# Nanobody design against a thioredoxin-like fold protein

The target is a thioredoxin-like fold domain-containing protein from Eubacteriales, possibly a single domain of it.

Target sequence: MEIKLLGAKGCKVCQGLEQTLFDVLAELGVAAAVDKIDGVDDMVRYDVFALPGLVVNGQVKVSGRVPSKHEIAIWIKDASNAVG

Starting nanobody, numbered sequentially along the chain: QVQLVESGGGLVQAGGSLRLSCAVSGRTFSYYLIGWFRQAPGKEREFVAGINWRDGSTYVADSAKGRFTISRDNAKNSVYLQMDSLKPEDTALYYCAAQPFLIANMGLGEELVDYWGQGTQVTVSS

In silico complex, binder last:
């Protein structure tokens, strides 16, 4: 499972999302390659116009809002089952 | 990359009006909040107003609300700051700036700015 966190340097909200993501992965016992990516180049790559962004296995799950812990858990579970 | 060129600064009497322009170019400018910061002598640079290029949402600092209006012209790739009811404390060097758009009210600061213009001086006399 590959996860990309799209953020910007100095973005405290992005840091909070990162912590929540790791908490969910640990609670679900899911191994994932997590990349924290700051910069507009990855916004262009994924056609994302607002930060923060969360991309799971190449699919944009959210941009321009902070997802709930529950939403993240659903996306991680779905991605685990699709691989599985 | 993004290029920002300011114009429209000058000397104006208190109570007067001035319109600043920022010509925007480059490959990725539509991914940014484009707006204005200002720096008065001896003070830190502060956010004034910004507009998300994509959706047109506007953000105005409390010190400027009710007096300054930000807008854009998609055909000219330009951002405008209309400054009304000017006060001597508005005297500053005004910079056009581009920062990645973050959730509103959570990331409006100079540390997030990727590109700056050269600055245009606004001087308000009493």
């Amino acid at each position: 499972m590959e996860i990309k966190l799209l953020g910007a340097k100095g973005c405290k909200v992005c840091q909070g999302l990162e912590q929540t993501l790791f908490d969910v992965l640990a609670e679900l016992g899911v191994a994932a390659a997590v990349d924290k990516i700051d910069g507009v180049d990855d916004m262009v790559r994924y056609d994302v116009f607002a930060l923060p962004g969360l991309v799971v296995n190449g699919q944009v799950k959210v941009s321009g809002r902070v997802p709930s812990k529950h939403e993240i858990a659903i996306w991680i579970k779905d991605a685990s089952n699709a691989v599985g | 990359q993004v290029q920002l060129v300011e114009s429209g600064g000058g000397l104006v009497q208190a109570g007067g009006s001035l319109r600043l322009s920022c010509a925007v170019s480059g490959r990725t400018f539509s991914y940014y909040l484009i707006g204005w910061f200002r720096q008065a002598p001896g003070k830190e640079r502060e956010f004034v107003a910004g507009i998300n290029w994509r959706d047109g949402s506007t953000y105005v600092a409390d010190s400027a609300k009710g007096r300054f209006t930000i807008s854009r012209d998609n055909a000219k790739n330009s951002v405008y700051l209309q400054m009304d009811s000017l006060k001597p404390e508005d005297t500053a060097l005004y910079y056009c700036a581009a920062q990645p758009f973050l959730i509103a009210n959570m990331g409006l600061g100079e540390e997030l700015v990727d590109y700056w213009g050269q600055g245009t001086q606004v001087t308000v006399s009493s």

All structures and binding outcomes below are computed predictions, with no measurements behind them.

## Round 1: Phe101Thr

Phe101Thr, in the binder's CDR3, comes out ahead in the prediction and becomes the template, the design on which later substitutions are made. Like phenylalanine, threonine rests against target Ala50 and forms a backbone-to-backbone hydrogen bond with target Leu51, although binder Ile103 loses touch with target Pro52. The ring appears unnecessary, and a β-branched residue may favor the extended backbone that such pairing needs.

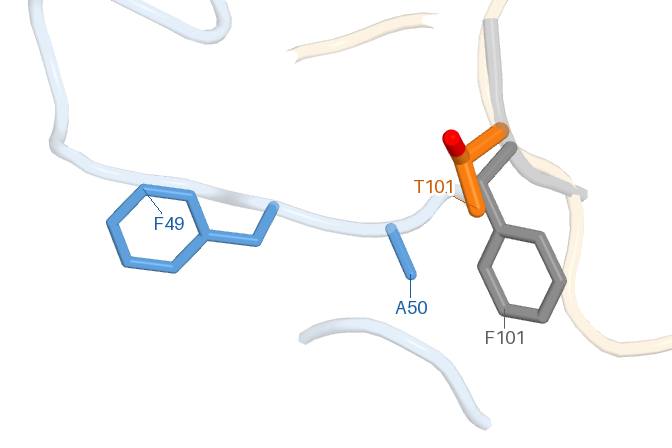
Phe101Thr beside target Phe49 and Ala50, with the old side chain gray, the new one orange and target residues blue. Dashes in these pictures mark polar contacts in a single prediction; only those that persist from model to model count as bonds in the text.

## Round 2: Leu112Met

With Leu112Met in CDR3, the design comes out ahead in the prediction, and methionine is kept. Leucine meets only target Gly10, whereas methionine also reaches Cys11. Its longer, flexible side chain probably lies better along this target loop.

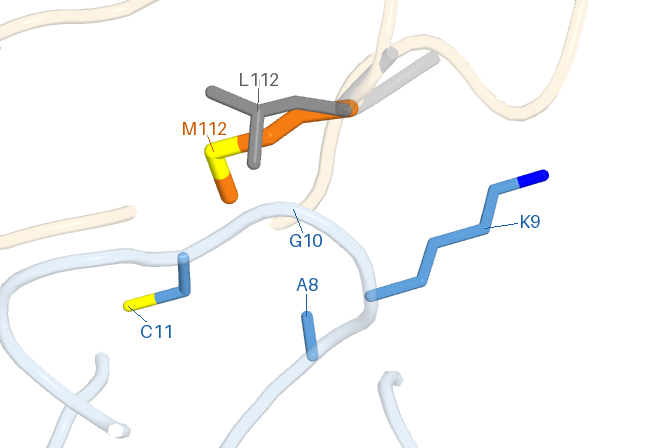
Leu112Met near target Ala8, Lys9, Gly10 and Cys11.

## Round 3: Ile103Val

Ile103Val in CDR3 finishes about level with the template, which stays unchanged. Valine keeps the backbone hydrogen bond to target Leu51 and the contact with Gly64, but loses Arg65. Meanwhile, binder Thr28 settles against target Val40. Isoleucine's extra carbon seems to contribute little overall.

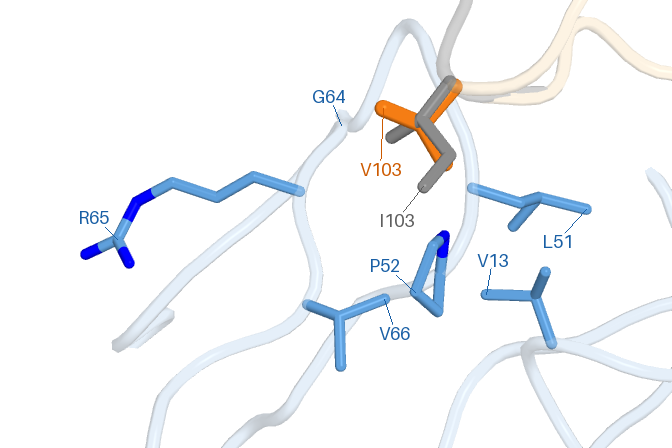
Ile103Val among target Leu51, Pro52, Gly64 and Arg65.

## Round 4: Leu102Val

Leu102Val in CDR3 falls far behind in the prediction and is dropped. Leucine contacts target Cys11 and Leu51, between the two binder residues that hydrogen-bond to the target's backbone. The valine variant cannot be placed reliably, so its contacts are unknown. A shorter side chain may leave this hydrophobic site underfilled.

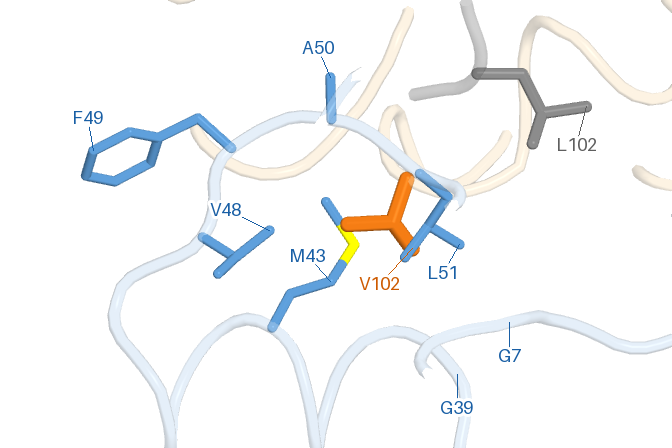
Leu102Val laid onto the earlier design's pose, near target Met43, Val48, Ala50 and Leu51.

## Round 5: Tyr31Val

Tyr31Val, in CDR1, puts the design far behind in the prediction, so tyrosine stays. Its ring spans Val40, Met43 and Val44 on a target helix and Phe49 in the following loop. Valine is hydrophobic too, but probably too small to cover this patch, and no dependable binding arrangement emerges.

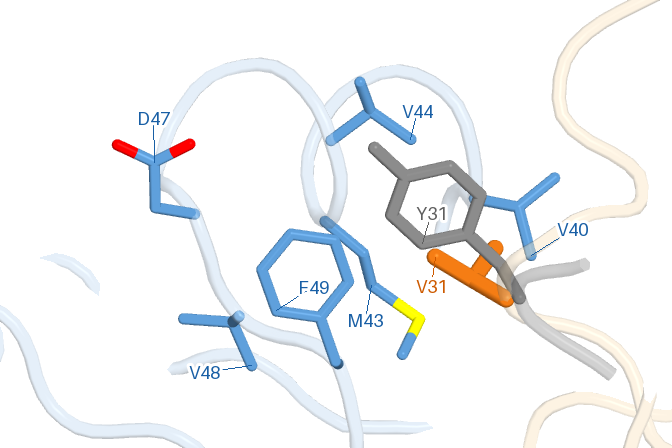
Tyr31Val facing target Val40, Met43, Val44 and Phe49.

## Round 6: Thr28His + Ile103Val

Together, Thr28His + Ile103Val come out ahead in the prediction, and both enter the template. In CDR1, Thr28 only grazes target Val40 and Val44, while histidine sits against Val44. Val103 keeps isoleucine's hydrogen bond to target Leu51 and its contacts with Gly64 and Arg65, and adds Pro52.

Ile103Val alone made no appreciable difference in round 3. That points to the histidine ring as the likely source of the gain, though it may depend on the accompanying valine.

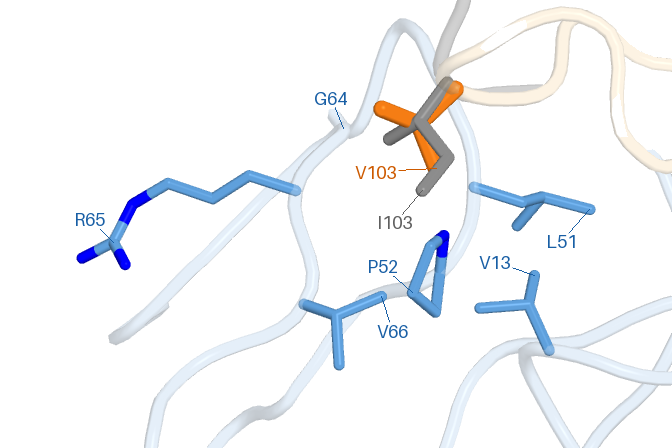
The pair's Ile103Val substitution near target Leu51, Pro52, Gly64 and Arg65.

## Round 7: Glu111Ser

Glu111Ser in CDR3 lands far behind in the prediction and is discarded. Glutamate merely brushes target Lys9 and Gly10, and serine brushes only Lys9. Such faint contacts do not explain so large a loss. The negative charge might attract the lysine or help shape CDR3, but both ideas are conjecture.

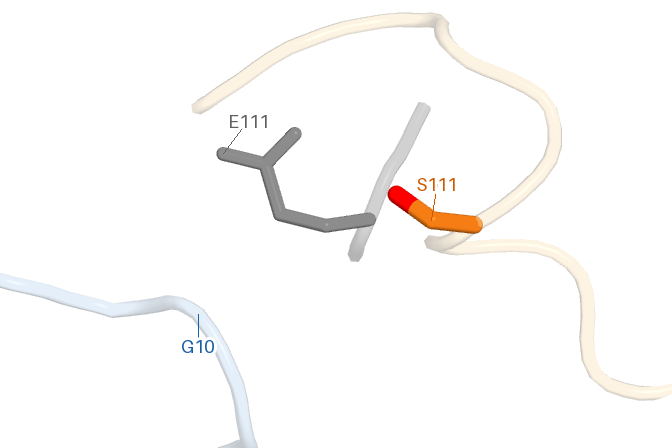
Glu111Ser near target Gly10.

## Round 8: Tyr31Phe

The prediction puts Tyr31Phe roughly level with the template, and tyrosine is retained. Both rings cover target Val40, Met43, Val44, Val48 and Phe49, but phenylalanine lacks tyrosine's hydrogen bond to Asp47. Set beside round 5, this suggests that the ring matters far more than the hydroxyl. A hydrogen bond at a surface often gains little, since water can satisfy the same groups.

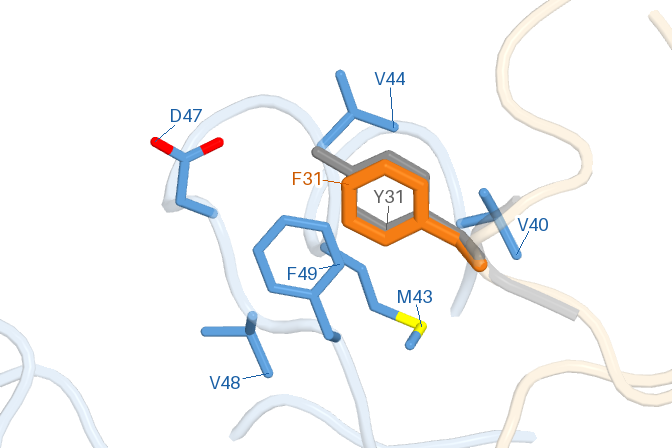
Tyr31Phe beside target Val40, Met43, Val44, Asp47, Val48 and Phe49.

## Round 9: Leu102Val

Leu102Val, now on the template carrying His28 and Val103, again comes out far behind in the prediction and is not kept. Leucine here touches target Val13 as well as Cys11 and Leu51, while valine yields no trustworthy complex. The intervening substitutions do not seem to relax the need for leucine's reach.

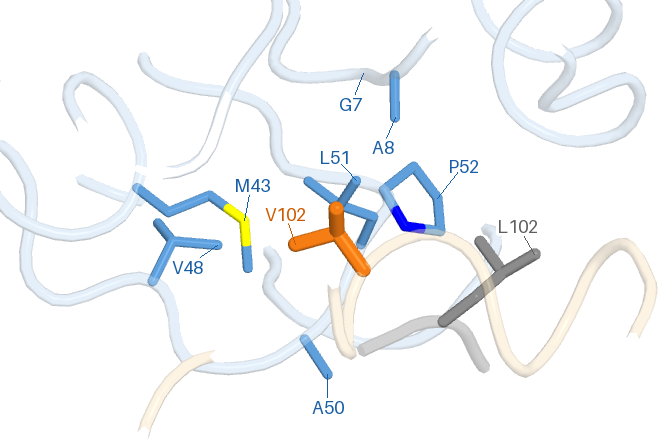
Leu102Val laid onto the earlier design's pose, near target Ala8, Met43, Leu51 and Pro52.

## Round 10: Arg54Ala + Leu102Tyr

Arg54Ala + Leu102Tyr trails far behind in the prediction, and neither substitution is adopted. In the template, CDR2's Arg54 lies against target Phe49, and Leu102 meets target Cys11, Val13 and Leu51. The variant's position on the target is uncertain. Alanine removes a side chain suited to lying along an aromatic ring, and tyrosine may crowd the leucine site. Either could be responsible.

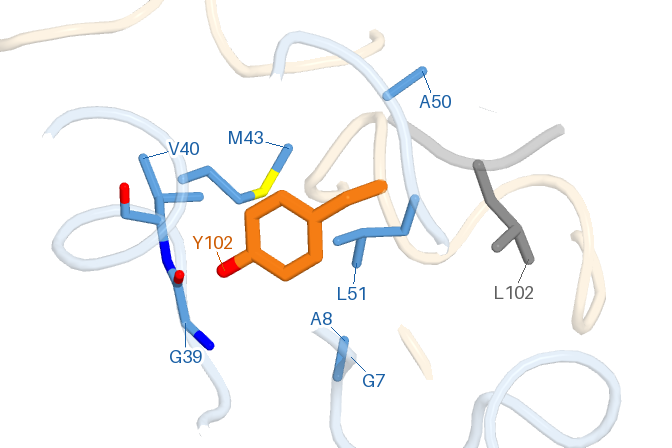
The pair's Leu102Tyr substitution laid onto the earlier design's pose, near target Ala8, Val40, Met43 and Leu51.

## Round 11: Tyr31Glu

Tyr31Glu comes out far behind in the prediction, leaving the template as it is. No reliable complex is found without the ring that covers the target patch from Val40 to Phe49. Glutamate would bring a negative charge to a hydrophobic surface, close to tyrosine's hydrogen-bond partner, target Asp47. Lost coverage and charge repulsion may both contribute.

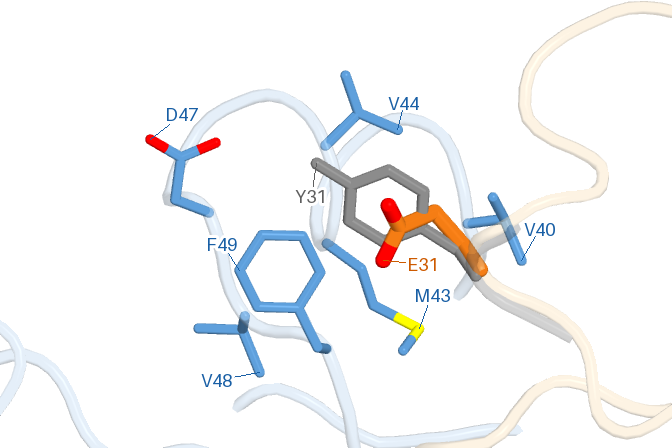
Tyr31Glu laid onto the earlier design's pose, near target Val40, Met43, Asp47 and Phe49.

## Round 12: Pro100Gly

The prediction places Pro100Gly, in CDR3, far behind, and proline remains. Its ring touches target Ala8 and Val40, whereas the glycine variant has no well-defined placement. Glycine removes that nonpolar surface and frees the backbone, which may loosen the adjoining segment that pairs with target Leu51.

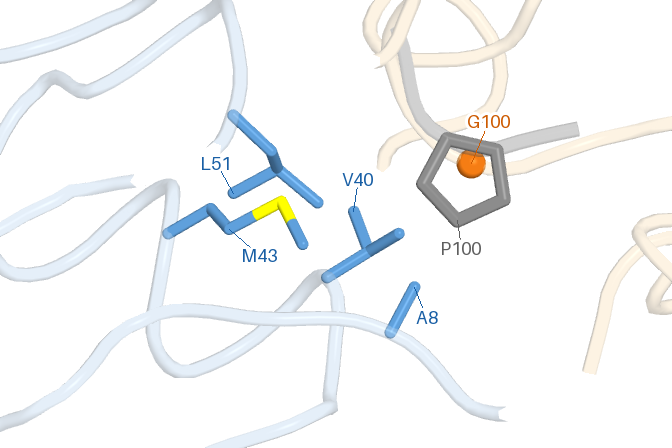
Pro100Gly near target Ala8, Val40, Met43 and Leu51.

## Round 13: Tyr31Ile + Arg54Leu

Tyr31Ile + Arg54Leu ends far behind in the prediction and is set aside. Both original residues touch target Phe49, with Tyr31 also covering the neighboring helix, and the variant cannot be positioned with confidence. Losing the ring could suffice, as it apparently does in rounds 5 and 11, so the pair says little about Arg54Leu itself.

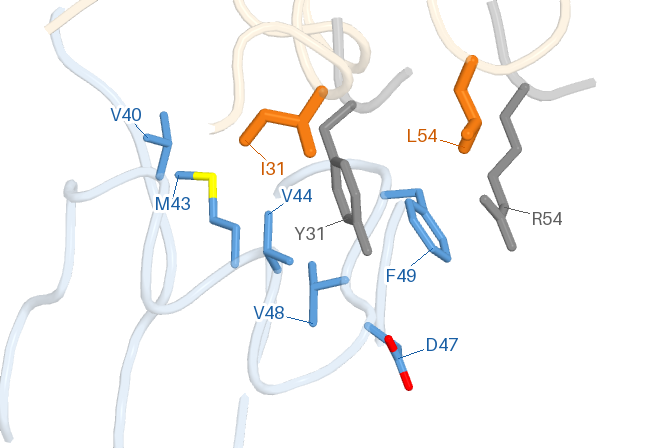
Tyr31Ile + Arg54Leu, with target Val40, Met43, Val44 and Phe49.

## Round 14: Leu102Ile + Val103Leu

With Leu102Ile + Val103Leu, the design drops far behind in the prediction, and the template stands. Leu102 normally meets target Cys11, Val13 and Leu51, while Val103 hydrogen-bonds to target Leu51 and touches Pro52, Gly64 and Arg65. The variant gives no dependable structure of the complex. Both positions stay hydrophobic, so shape is the likely problem, although the two effects cannot be separated.

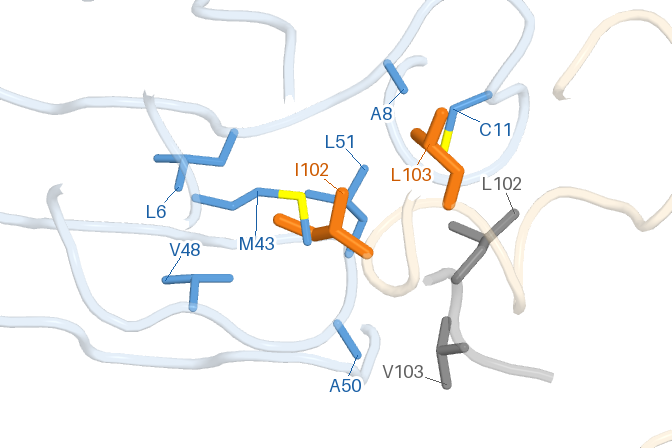
Leu102Ile + Val103Leu laid onto the earlier design's pose, near target Ala8, Cys11, Met43 and Leu51.

## Round 15: Tyr32Lys

Tyr32Lys in CDR1 comes out far behind in the prediction and is rejected. Tyrosine leans on target Val40, as do binder Tyr31 and Pro100. With lysine, the binding arrangement is unresolved. A flexible, charged chain is probably a poor replacement for a ring in this nonpolar cluster.

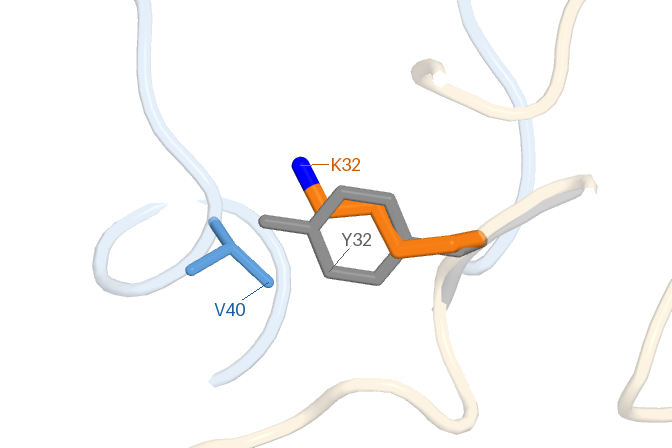
Tyr32Lys beside target Val40.

## Round 16: Arg54Leu + Leu102Ile

Arg54Leu + Leu102Ile finishes far behind in the prediction, and both original residues stay. The pair alters the residue on target Phe49 and the one meeting Cys11, Val13 and Leu51, and no convincing placement results. Leu102Ile is shared with round 14, and isoleucine, like valine, branches next to the backbone. That shape may fit poorly here, but neither substitution is tested alone.

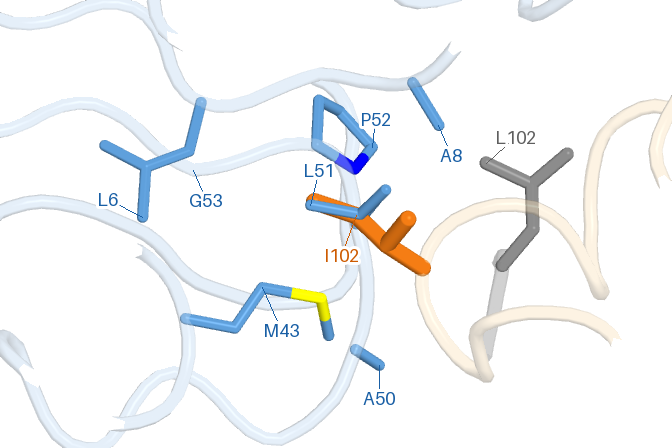
The pair's Leu102Ile substitution laid onto the earlier design's pose, near target Ala8, Met43, Leu51 and Pro52.

## Round 17: Leu33Ala

Leu33Ala, in CDR1, moves ahead in the prediction and joins the template. Neither residue makes lasting contact with the target, so contacts do not explain the gain. A smaller side chain might let the binder's loops settle more comfortably.

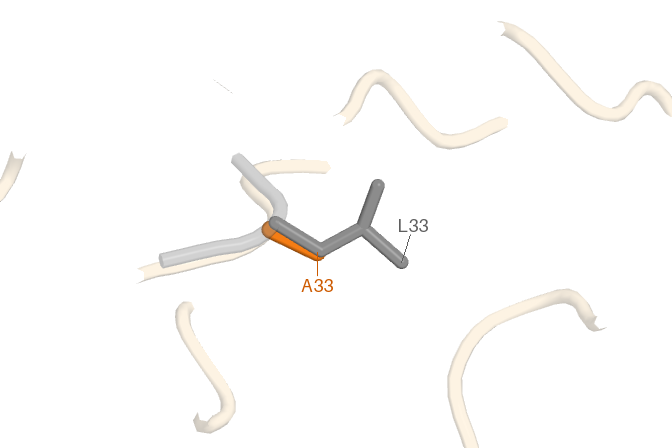
Leu33Ala, with no target residue close enough to be drawn.

## Round 18: Leu102Val

On the Ala33 template, Leu102Val once more comes out far behind in the prediction and is dropped. This time a complex can be modelled. Leucine touches target Val13 and Leu51, whereas valine keeps Leu51, loses Val13 and meets Met43, Phe49 and Ala50. The changed neighbors suggest a shifted arrangement, whose new contacts do not make up for leucine's fit.

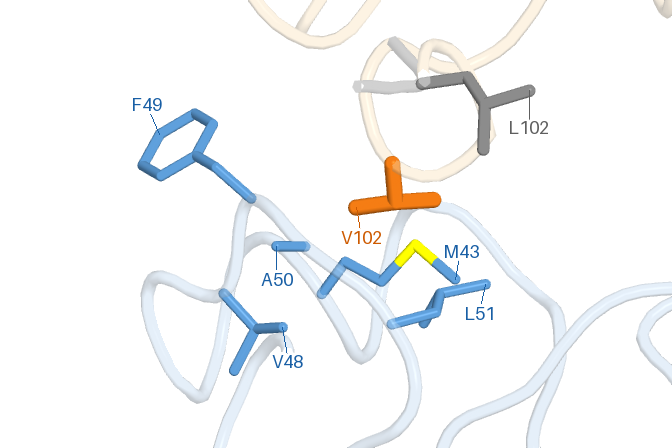
Leu102Val with the old binder laid onto the new pose, near target Met43, Phe49, Ala50 and Leu51.

## Round 19: Val103Tyr

Val103Tyr comes out behind in the prediction, so valine stays. Tyrosine preserves the backbone hydrogen bond to target Leu51 and the contacts with Gly64 and Arg65, and adds Val13, Pro52 and Val66. However, binder Leu102 loses target Val13. The ring may gain its extra surface by displacing a more valuable neighbor.

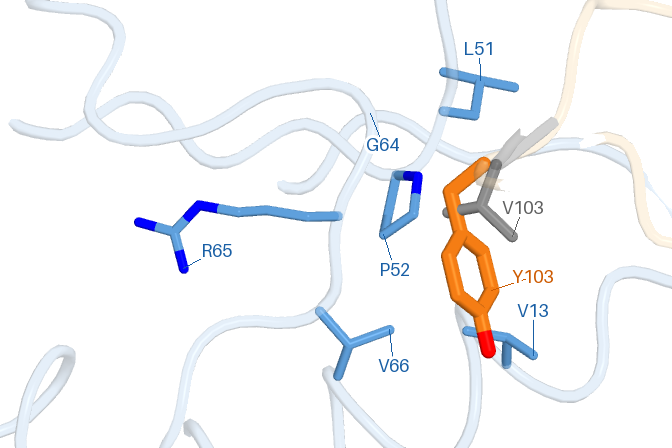
Val103Tyr among target Val13, Pro52, Gly64, Arg65 and Val66.

## The final design

The best design is the template from round 17, carrying Thr28His + Leu33Ala + Phe101Thr + Ile103Val + Leu112Met. It comes out far ahead of the starting nanobody in the prediction, with moderate confidence in the modelled interface.

Final sequence: QVQLVESGGGLVQAGGSLRLSCAVSGRHFSYYAIGWFRQAPGKEREFVAGINWRDGSTYVADSAKGRFTISRDNAKNSVYLQMDSLKPEDTALYYCAAQPTLVANMGLGEEMVDYWGQGTQVTVSS

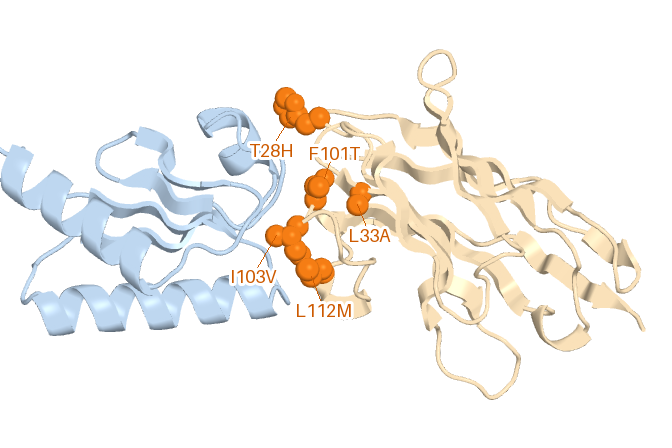
The final complex, with the target pale blue, the binder pale orange and side chains that differ from the start as orange spheres.

## What this target wants from a binder

The predictions favor a CDR3 segment that pairs with the backbone of target Leu51 through binder positions 101 and 103. Threonine suits 101, beside target Ala50, and valine or isoleucine suits 103, beside target Gly64. Between them, leucine is preferred at 102, against target Val13 and Leu51. Proline at 100 meets target Ala8 and Val40, and methionine at 112 reaches target Gly10 and Cys11.

On the target's hydrophobic patch from Val40 to Phe49, the predictions favor rings: tyrosine or phenylalanine at binder position 31, tyrosine at 32 and probably histidine at 28. Binder Arg54 lies against target Phe49, though its own contribution is never isolated. Glu111 and Ala33 are also favored, for reasons the contacts leave open.

The predictions argue against valine or glutamate at 31, lysine at 32, glycine at 100, valine at 102, tyrosine at 103 and serine at 111. Isoleucine at 31, isoleucine or tyrosine at 102, leucine at 103 and replacements of Arg54 are suspect, but appear only in pairs. Across this interface, the shape of a side chain seems to matter more than how many target residues it touches.